# Swapping side chains on a minibinder for a DUF2190 protein

The target is a DUF2190 domain-containing protein from Pseudomonadota: MSNPGLTKTRTASGAIAARRIVKFTANDGEVAQASAATDKLMGISTIVSAASGNRSEHVEEGIALCEFGGVTAPGDPVTSDANGKAILAAPAAGTRMRIIGFSTEVTADGVIAGVKLAPGFMTTPAA

The starting binder has 77 residues and three helices: SEEEFMQEVEENFKKLMEGFKSMDELERLIRKSIRRLKQMLKQSTSFAERRQLRELIRFWQELLRLLQEEMKKEKKQ

A model of the two together, with the target as the first chain:
């Protein structure tokens, strides 16, 4: 059973696969699959995929299940890869990147696992 | 269903085993995952989030059980 207070529905801009990180677009009421750690990461899609122009259900608060694209340990900050999968957020020294939140479990490529949603930025100090 | 739940557990277990060389390290990380989920459950006040956390804890406890069974098989060899 979904939690109605944790999900929202917006119009998909492009196809959105199930359990992928999603981003804001330039248009109000739209959502798109994320493709980079520089996107405006805002939520994670549900088990229901969406074709372009269709309605997309996505989770914005709490814990969302996401497909991971790599290894993380519990508590690691995560961001989006090119396919909207969750990966370890490891910005190069002196840089920043957006995160979608923190991994709640140990993961590997292809694992479905939880992300505690906490959209924001992460920086690594210059050397 | 229970069958679907266990199928998901087994699929994630396979992918985790492919991603780690050491079963001891994977066990440590799975145990850490369960501890973190339980800590989150203690602090959560949302009924929906608490239900979600309980389901995740059960899911990862079953993963731990599968790993422990695999570790026992290797010790008997």
């Amino acid at each position: 059973m979904s939690n109605p207070g944790l999900t929202k529905t917006r119009t998909a801009s492009g196809a959105i696969a199930a359990r992928r990180i999603v981003k804001f677009t330039a248009n109000d009421g739209e959502v798109a699959q994320a493709s980079a750690a520089t996107d405006k990461l805002m939520g994670i899609s549900t088990i229901v995929s969406a074709a372009s122009g269709n309605r997309s259900e996505h989770v914005e608060e709490g814990i969302a299940l996401c497909e991971f694209g790599g290894v993380t340990a519990p508590g690691d900050p995560v961001t989006s890869d090119a396919n909207g999968k969750a990966i370890l957020a490891a910005p190069a020294a002196g840089t920043r990147m957006r995160i979608i939140g923190f991994s709640t479990e140990v993961t590997a490529d292809g694992v479905i696992a939880g992300v505690k949603l906490a959209p924001g930025f992460m920086t690594t100090p210059a050397a | 269903s229970e069958e679907e739940f266990m199928q998901e557990v087994e699929e994630n277990f396979k992918k985790l085993m492919e991603g780690f060389k050491s079963m001891d390290e994977l066990e440590r990380l799975i145990r850490k995952s369960i501890r973190r989920l339980k800590q989150m459950l203690k602090q959560s006040t949302s009924f929906a989030e608490r239900r979600q956390l309980r389901e995740l804890i059960r899911f990862w406890q079953e993963l731990l059980r599968l790993l422990q069974e695999e570790m026992k098989k290797e010790k008997k060899q």

The site combines target strand residues, including I63 and G110 to I112, with loops carrying V71 to P74 and T104 to D109. Binder helix 1 lies along V106 to I112, helix 2 crosses P74 and T104 to V106, and helix 3 reaches I63 and E105.

Each candidate is compared with the parent sequence, the best design up to that point. Every structure here, and every gain, loss or tie, is a computational estimate rather than a measurement.

## 1. S33Y

S33Y, in helix 2, brings a large predicted loss. The binder's serine sits against target E105 and hydrogen-bonds to the backbone of V106. With tyrosine, the binder can no longer be placed reliably. A small hydroxyl side chain can approach a backbone closely, and the bulky ring probably cannot fit the same space.

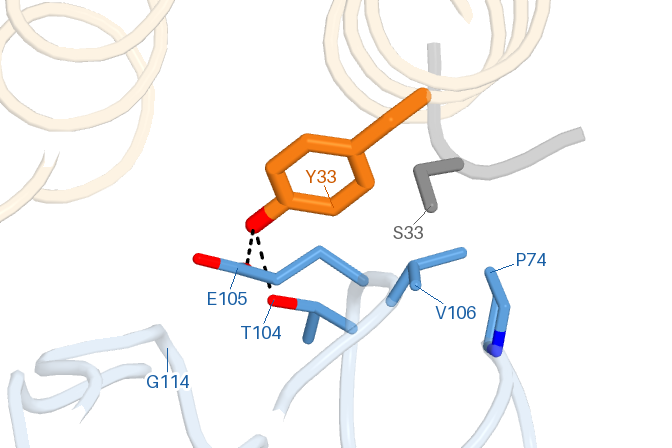
S33Y near target E105 and V106, with the old side chain gray, the new one orange and target residues blue. In every panel, a dashed line is a polar contact in that particular model; the text goes by what most predictions agree on, which may be fewer bonds.

## 2. L16W and R36W

Together, L16W and R36W are computed to be strongly unfavorable. In the parent, L16 of helix 1 nestles among target V106, T107 and V111, while R36 of helix 2 lies over target P74 and G75. The candidate has no dependable binding arrangement. Either tryptophan could crowd the interface, and the pair cannot tell us which matters.

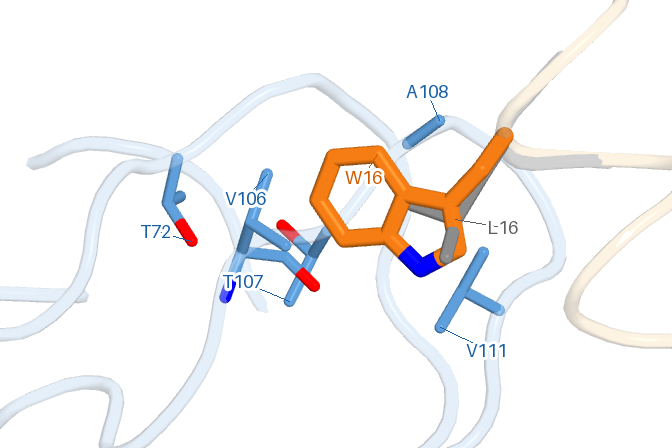
L16W overlaid on the parent's pose, near target V106, T107 and V111.

## 3. S46T and A48L

With S46T and A48L, the modelled interface is essentially unchanged. Binder S46, in a loop, only grazes target N3, and threonine makes no lasting contact. At the start of helix 3, A48 rests against N3, whereas leucine brushes target P4 and L6. Neither swap finds much surface to bury, so the parent stays.

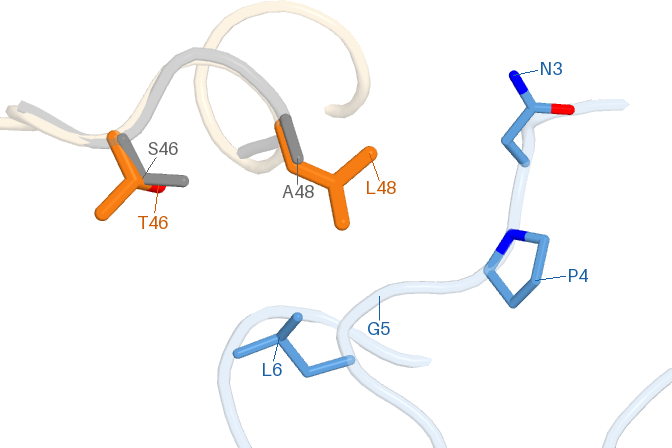
A48L and S46T near target N3, P4 and L6.

## 4. K15D

The modelled interface deteriorates sharply with K15D. The helix 1 lysine lies against target G110, and the aspartate version yields no trustworthy complex. One plausible cause is that the swap puts a negative charge near target D109.

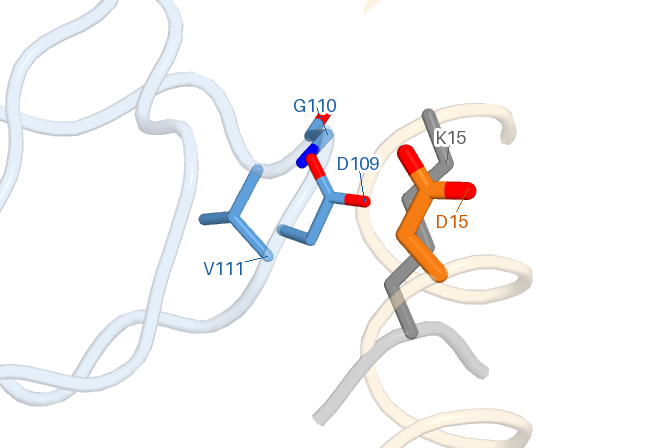
K15D beside target D109, G110 and V111.

## 5. Q52L

Q52L gives a large predicted gain. The helix 3 glutamine touches target I63 and hydrogen-bonds to its backbone. Leucine gives up the bond but keeps the side-chain contact. Elsewhere, binder R36 now meets target T104, A48 meets P4, and E49 meets I63.

A hydrogen bond pays only if it outweighs the cost of taking polar groups out of water, so leucine may simply be the better partner for a nonpolar isoleucine. This candidate becomes the parent sequence.

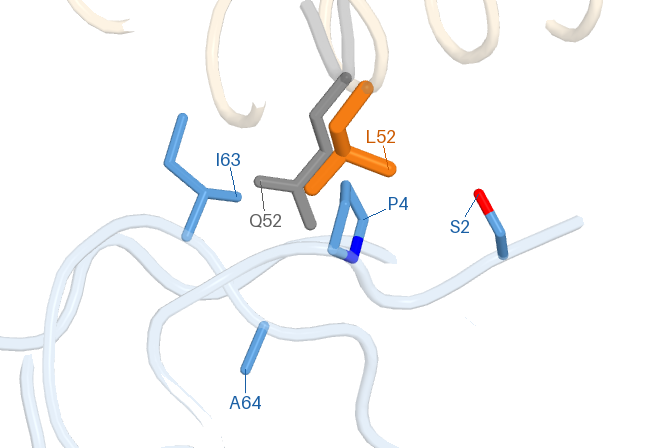
Q52L near target P4 and I63.

## 6. A48I

A48I makes no appreciable difference to the prediction. The binder's alanine contacts target P4, while isoleucine only skims target L6. As with leucine, extra nonpolar bulk seems to find no pocket here, and alanine is kept.

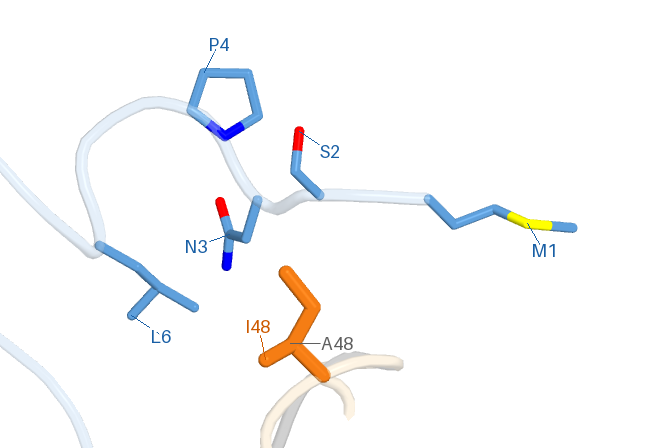
A48I near target N3, P4 and L6.

## 7. F20I and L56M

The pair F20I and L56M is computed to be favorable. In the loop after helix 1, binder F20 touches target V71 and V106, and isoleucine retains only V71. In helix 3, L56 contacts target L65, whereas methionine reaches target M1 and I63. The salt bridge from binder E49 to target K116 disappears.

Flexible methionine may add useful cover over I63, but the contacts do not clearly explain the gain, and neither swap is tested alone. Both enter the parent sequence.

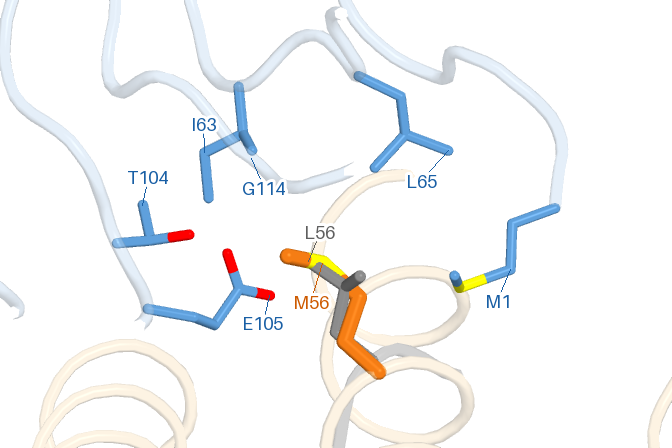
L56M near target M1, I63 and L65.

## 8. R36M

The computed effect of R36M is neutral. The binder's arginine lies along target P74 and T104, and methionine keeps those contacts while adding G75. Arginine's charge therefore looks dispensable, with its hydrocarbon stem perhaps doing the work. The swap is not carried forward.

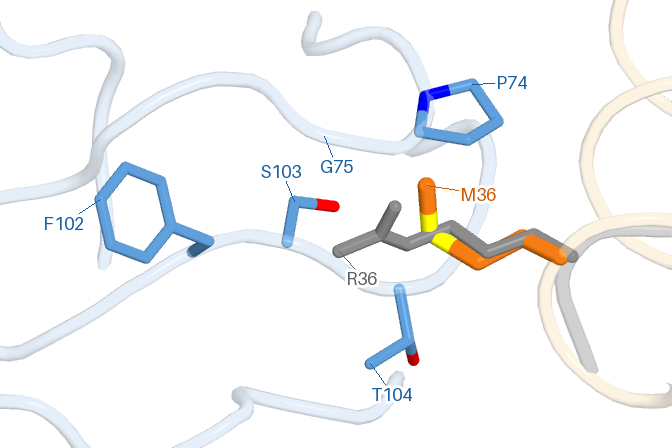
R36M near target P74, G75 and T104.

## 9. L16E

A large predicted loss follows L16E. The binder's leucine covers target V106, T107 and V111, and with glutamate no convincing bound structure emerges. Burying a carboxylate against valines is costly because they cannot replace the water it sheds. This single swap suggests that the interface depends on a well-fitted nonpolar side chain here.

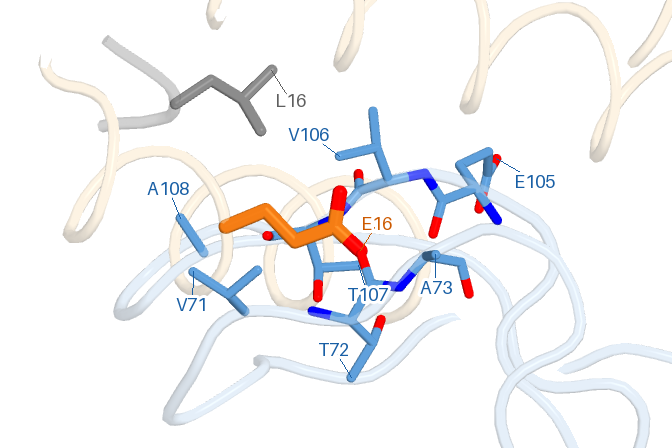
L16E overlaid on the parent's pose, near target V106, T107 and A108.

## 10. L16V and L52F

Combining L16V with L52F makes the modelled interface deteriorate severely, leaving the binder's position uncertain. In the parent, L16 meets target V106, T107 and V111, and L52 meets target M1, P4 and I63.

Both replacements are nonpolar, so that property alone is not enough. Valine may be too short or too poor a helix former, or phenylalanine too bulky; their effects cannot be separated.

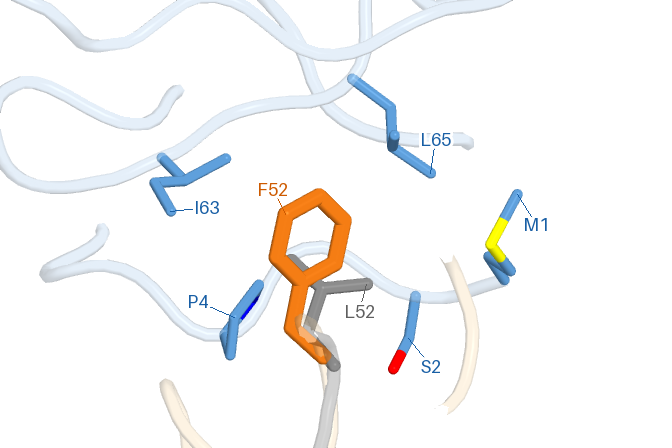
L52F overlaid on the parent's pose, near target M1, P4 and I63.

## 11. R36N and W60N

The modelled interface improves with R36N and W60N. Like the arginine before it, binder N36 touches target P74, but it now hydrogen-bonds to the backbone of T104. In helix 3, N60 preserves tryptophan's hydrogen bond to target E105 while giving up the ring's packing against E105 and V106. Binder L29 gains contact with target A73, and binder L37 loses contact with E105.

Short amides may suit this polar stretch of loop, though the credit belongs to the pair. Both swaps join the parent sequence.

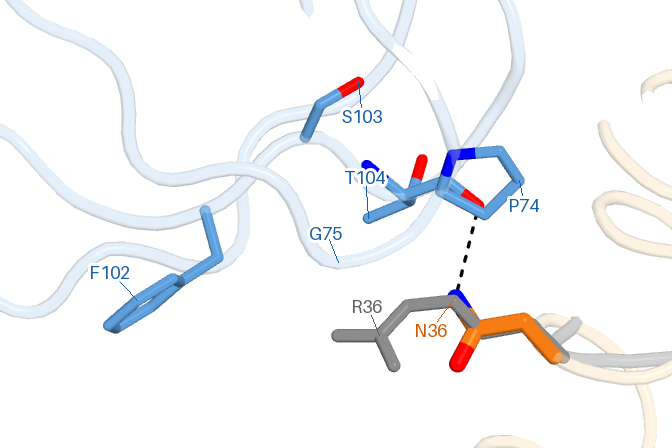
R36N near target P74 and T104.

## 12. N36M and K38Q

N36M with K38Q leaves the prediction about level. Methionine trades the binder's hydrogen bond to the target T104 backbone for packing across P74, G75 and T104. Position 38 in helix 2 has no persistent target contact as either lysine or glutamine. Position 36 apparently can work through packing or hydrogen bonding, and the parent is retained.

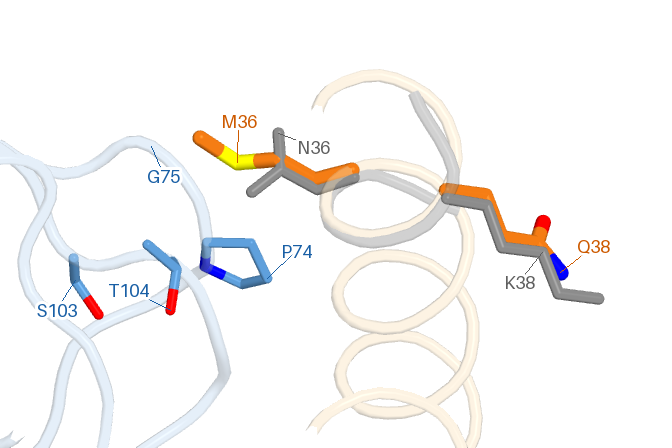
N36M and K38Q, with target P74, G75 and T104.

## 13. K15N and N60D

K15N and N60D produce neither a predicted gain nor a loss. Binder K15 by now hydrogen-bonds to the backbone of target G110 and touches G110 and V111; asparagine keeps all but the V111 contact. D60 replaces the bond to target E105 with a close approach of like charges. Binder E55 picks up target M1, while L29 lets go of A73.

The contacts do not show why the expected repulsion is tolerated. Position 15, however, appears not to need a positive charge. Neither swap is kept.

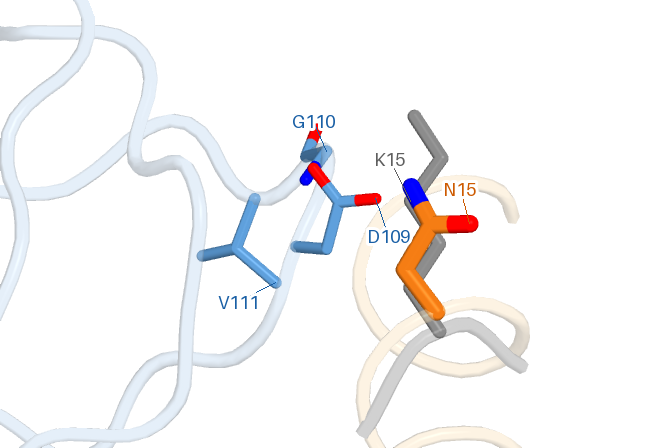
K15N beside target D109, G110 and V111.

## 14. M6R and F13Y

Swapping in M6R and F13Y is computed to have little effect. Neither helix 1 position holds a steady contact with the target, before or after, which probably explains the tie. Binder N12 does lose its hydrogen bond to the backbone of target I112, without evident cost. The parent stands.

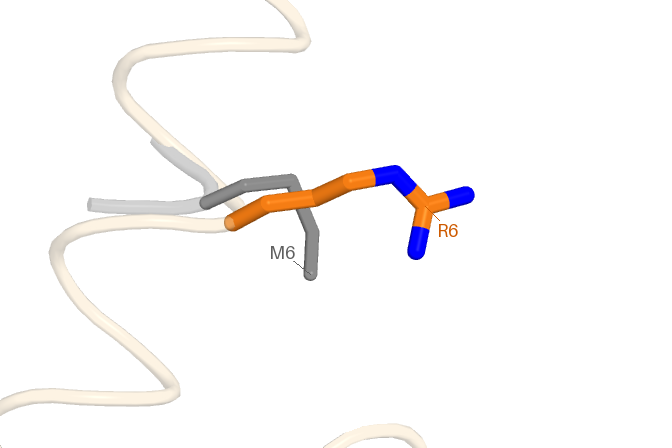
M6R, with no target residue close enough to be drawn.

## 15. L16N and N36D

For L16N with N36D, the predicted loss is large, and no credible docking remains. The first swap puts a polar amide where leucine covers target V106, T107 and V111. The second replaces the asparagine beside target P74 with aspartate, whose charged side chain cannot donate a hydrogen bond to the T104 backbone. Losing L16 fits the earlier pattern, but either swap could contribute.

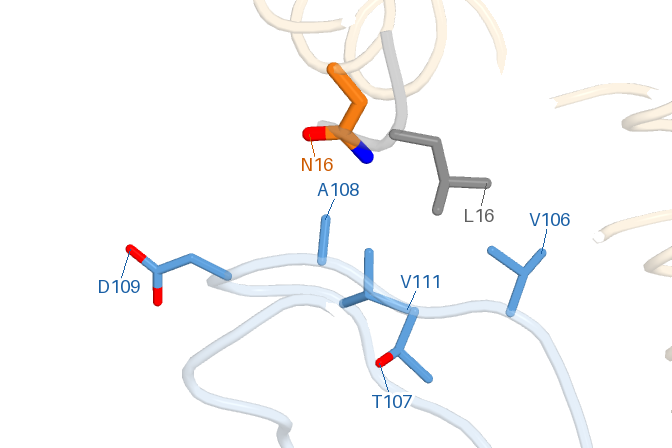
L16N overlaid on the parent's pose, near target V106, T107 and V111.

## 16. N12Y and K15T

N12Y and K15T come out roughly even with the parent in the modelling. Binder N12 touches target V111 and bonds to the I112 backbone; tyrosine keeps V111, adds A113 and bonds to the V106 backbone instead. T15 retains V111 but loses lysine's hold on target G110. Binder L16 also loses V111, and L26 loses V106. New and lost contacts may cancel, and the swaps are set aside.

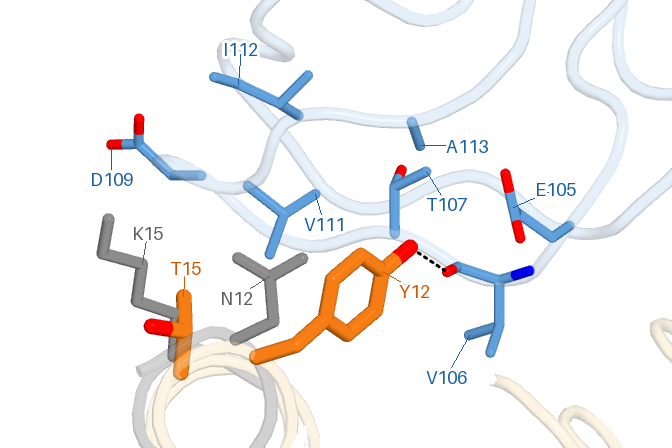
N12Y and K15T near target V106, V111, I112 and A113.

## What this target wants from a binder

The best design is candidate 11, which carries F20I, R36N, Q52L, L56M and W60N: SEEEFMQEVEENFKKLMEGIKSMDELERLIRKSIRNLKQMLKQSTSFAERRLLREMIRFNQELLRLLQEEMKKEKKQ

Its interface is predicted with confidence and represents a large computed gain over the start.

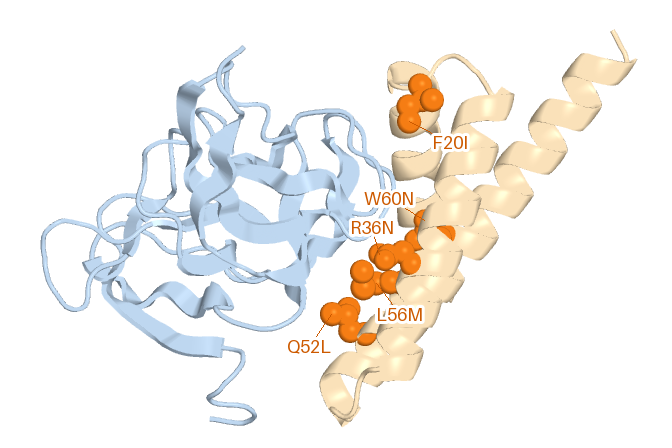
The final complex, with the target pale blue, the binder pale orange and side chains that differ from the start as orange spheres.

The predictions favor nonpolar cover over two target patches. Around V106 and V111, keep leucine at binder position 16: every candidate replacing it suffers a large predicted loss, although only glutamate is tested alone. Binder L26 and L29 also cover V106, with I20 nearby on V71. Around target I63, the models favor leucine at binder position 52, the clearest single gain, alongside M40, L53 and M56.

Between these patches, the predictions favor compact polar side chains. Binder S33 bonds to the target's V106 backbone, N36 to the T104 backbone and N60 to E105, although methionine does about as well at 36. Along target G110 to I112, binder N12 and K15 add backbone bonds, but both positions tolerate some uncharged replacements.

The modelling argues against tyrosine at binder position 33, aspartate at 15 and glutamate at 16. Phenylalanine at 52 and tryptophan or aspartate at 36 remain uncertain, since each appears only alongside an L16 swap. The swaps tried at binder positions 6, 13, 38, 46 and 48, at or beyond the interface's edge, offer no predicted benefit.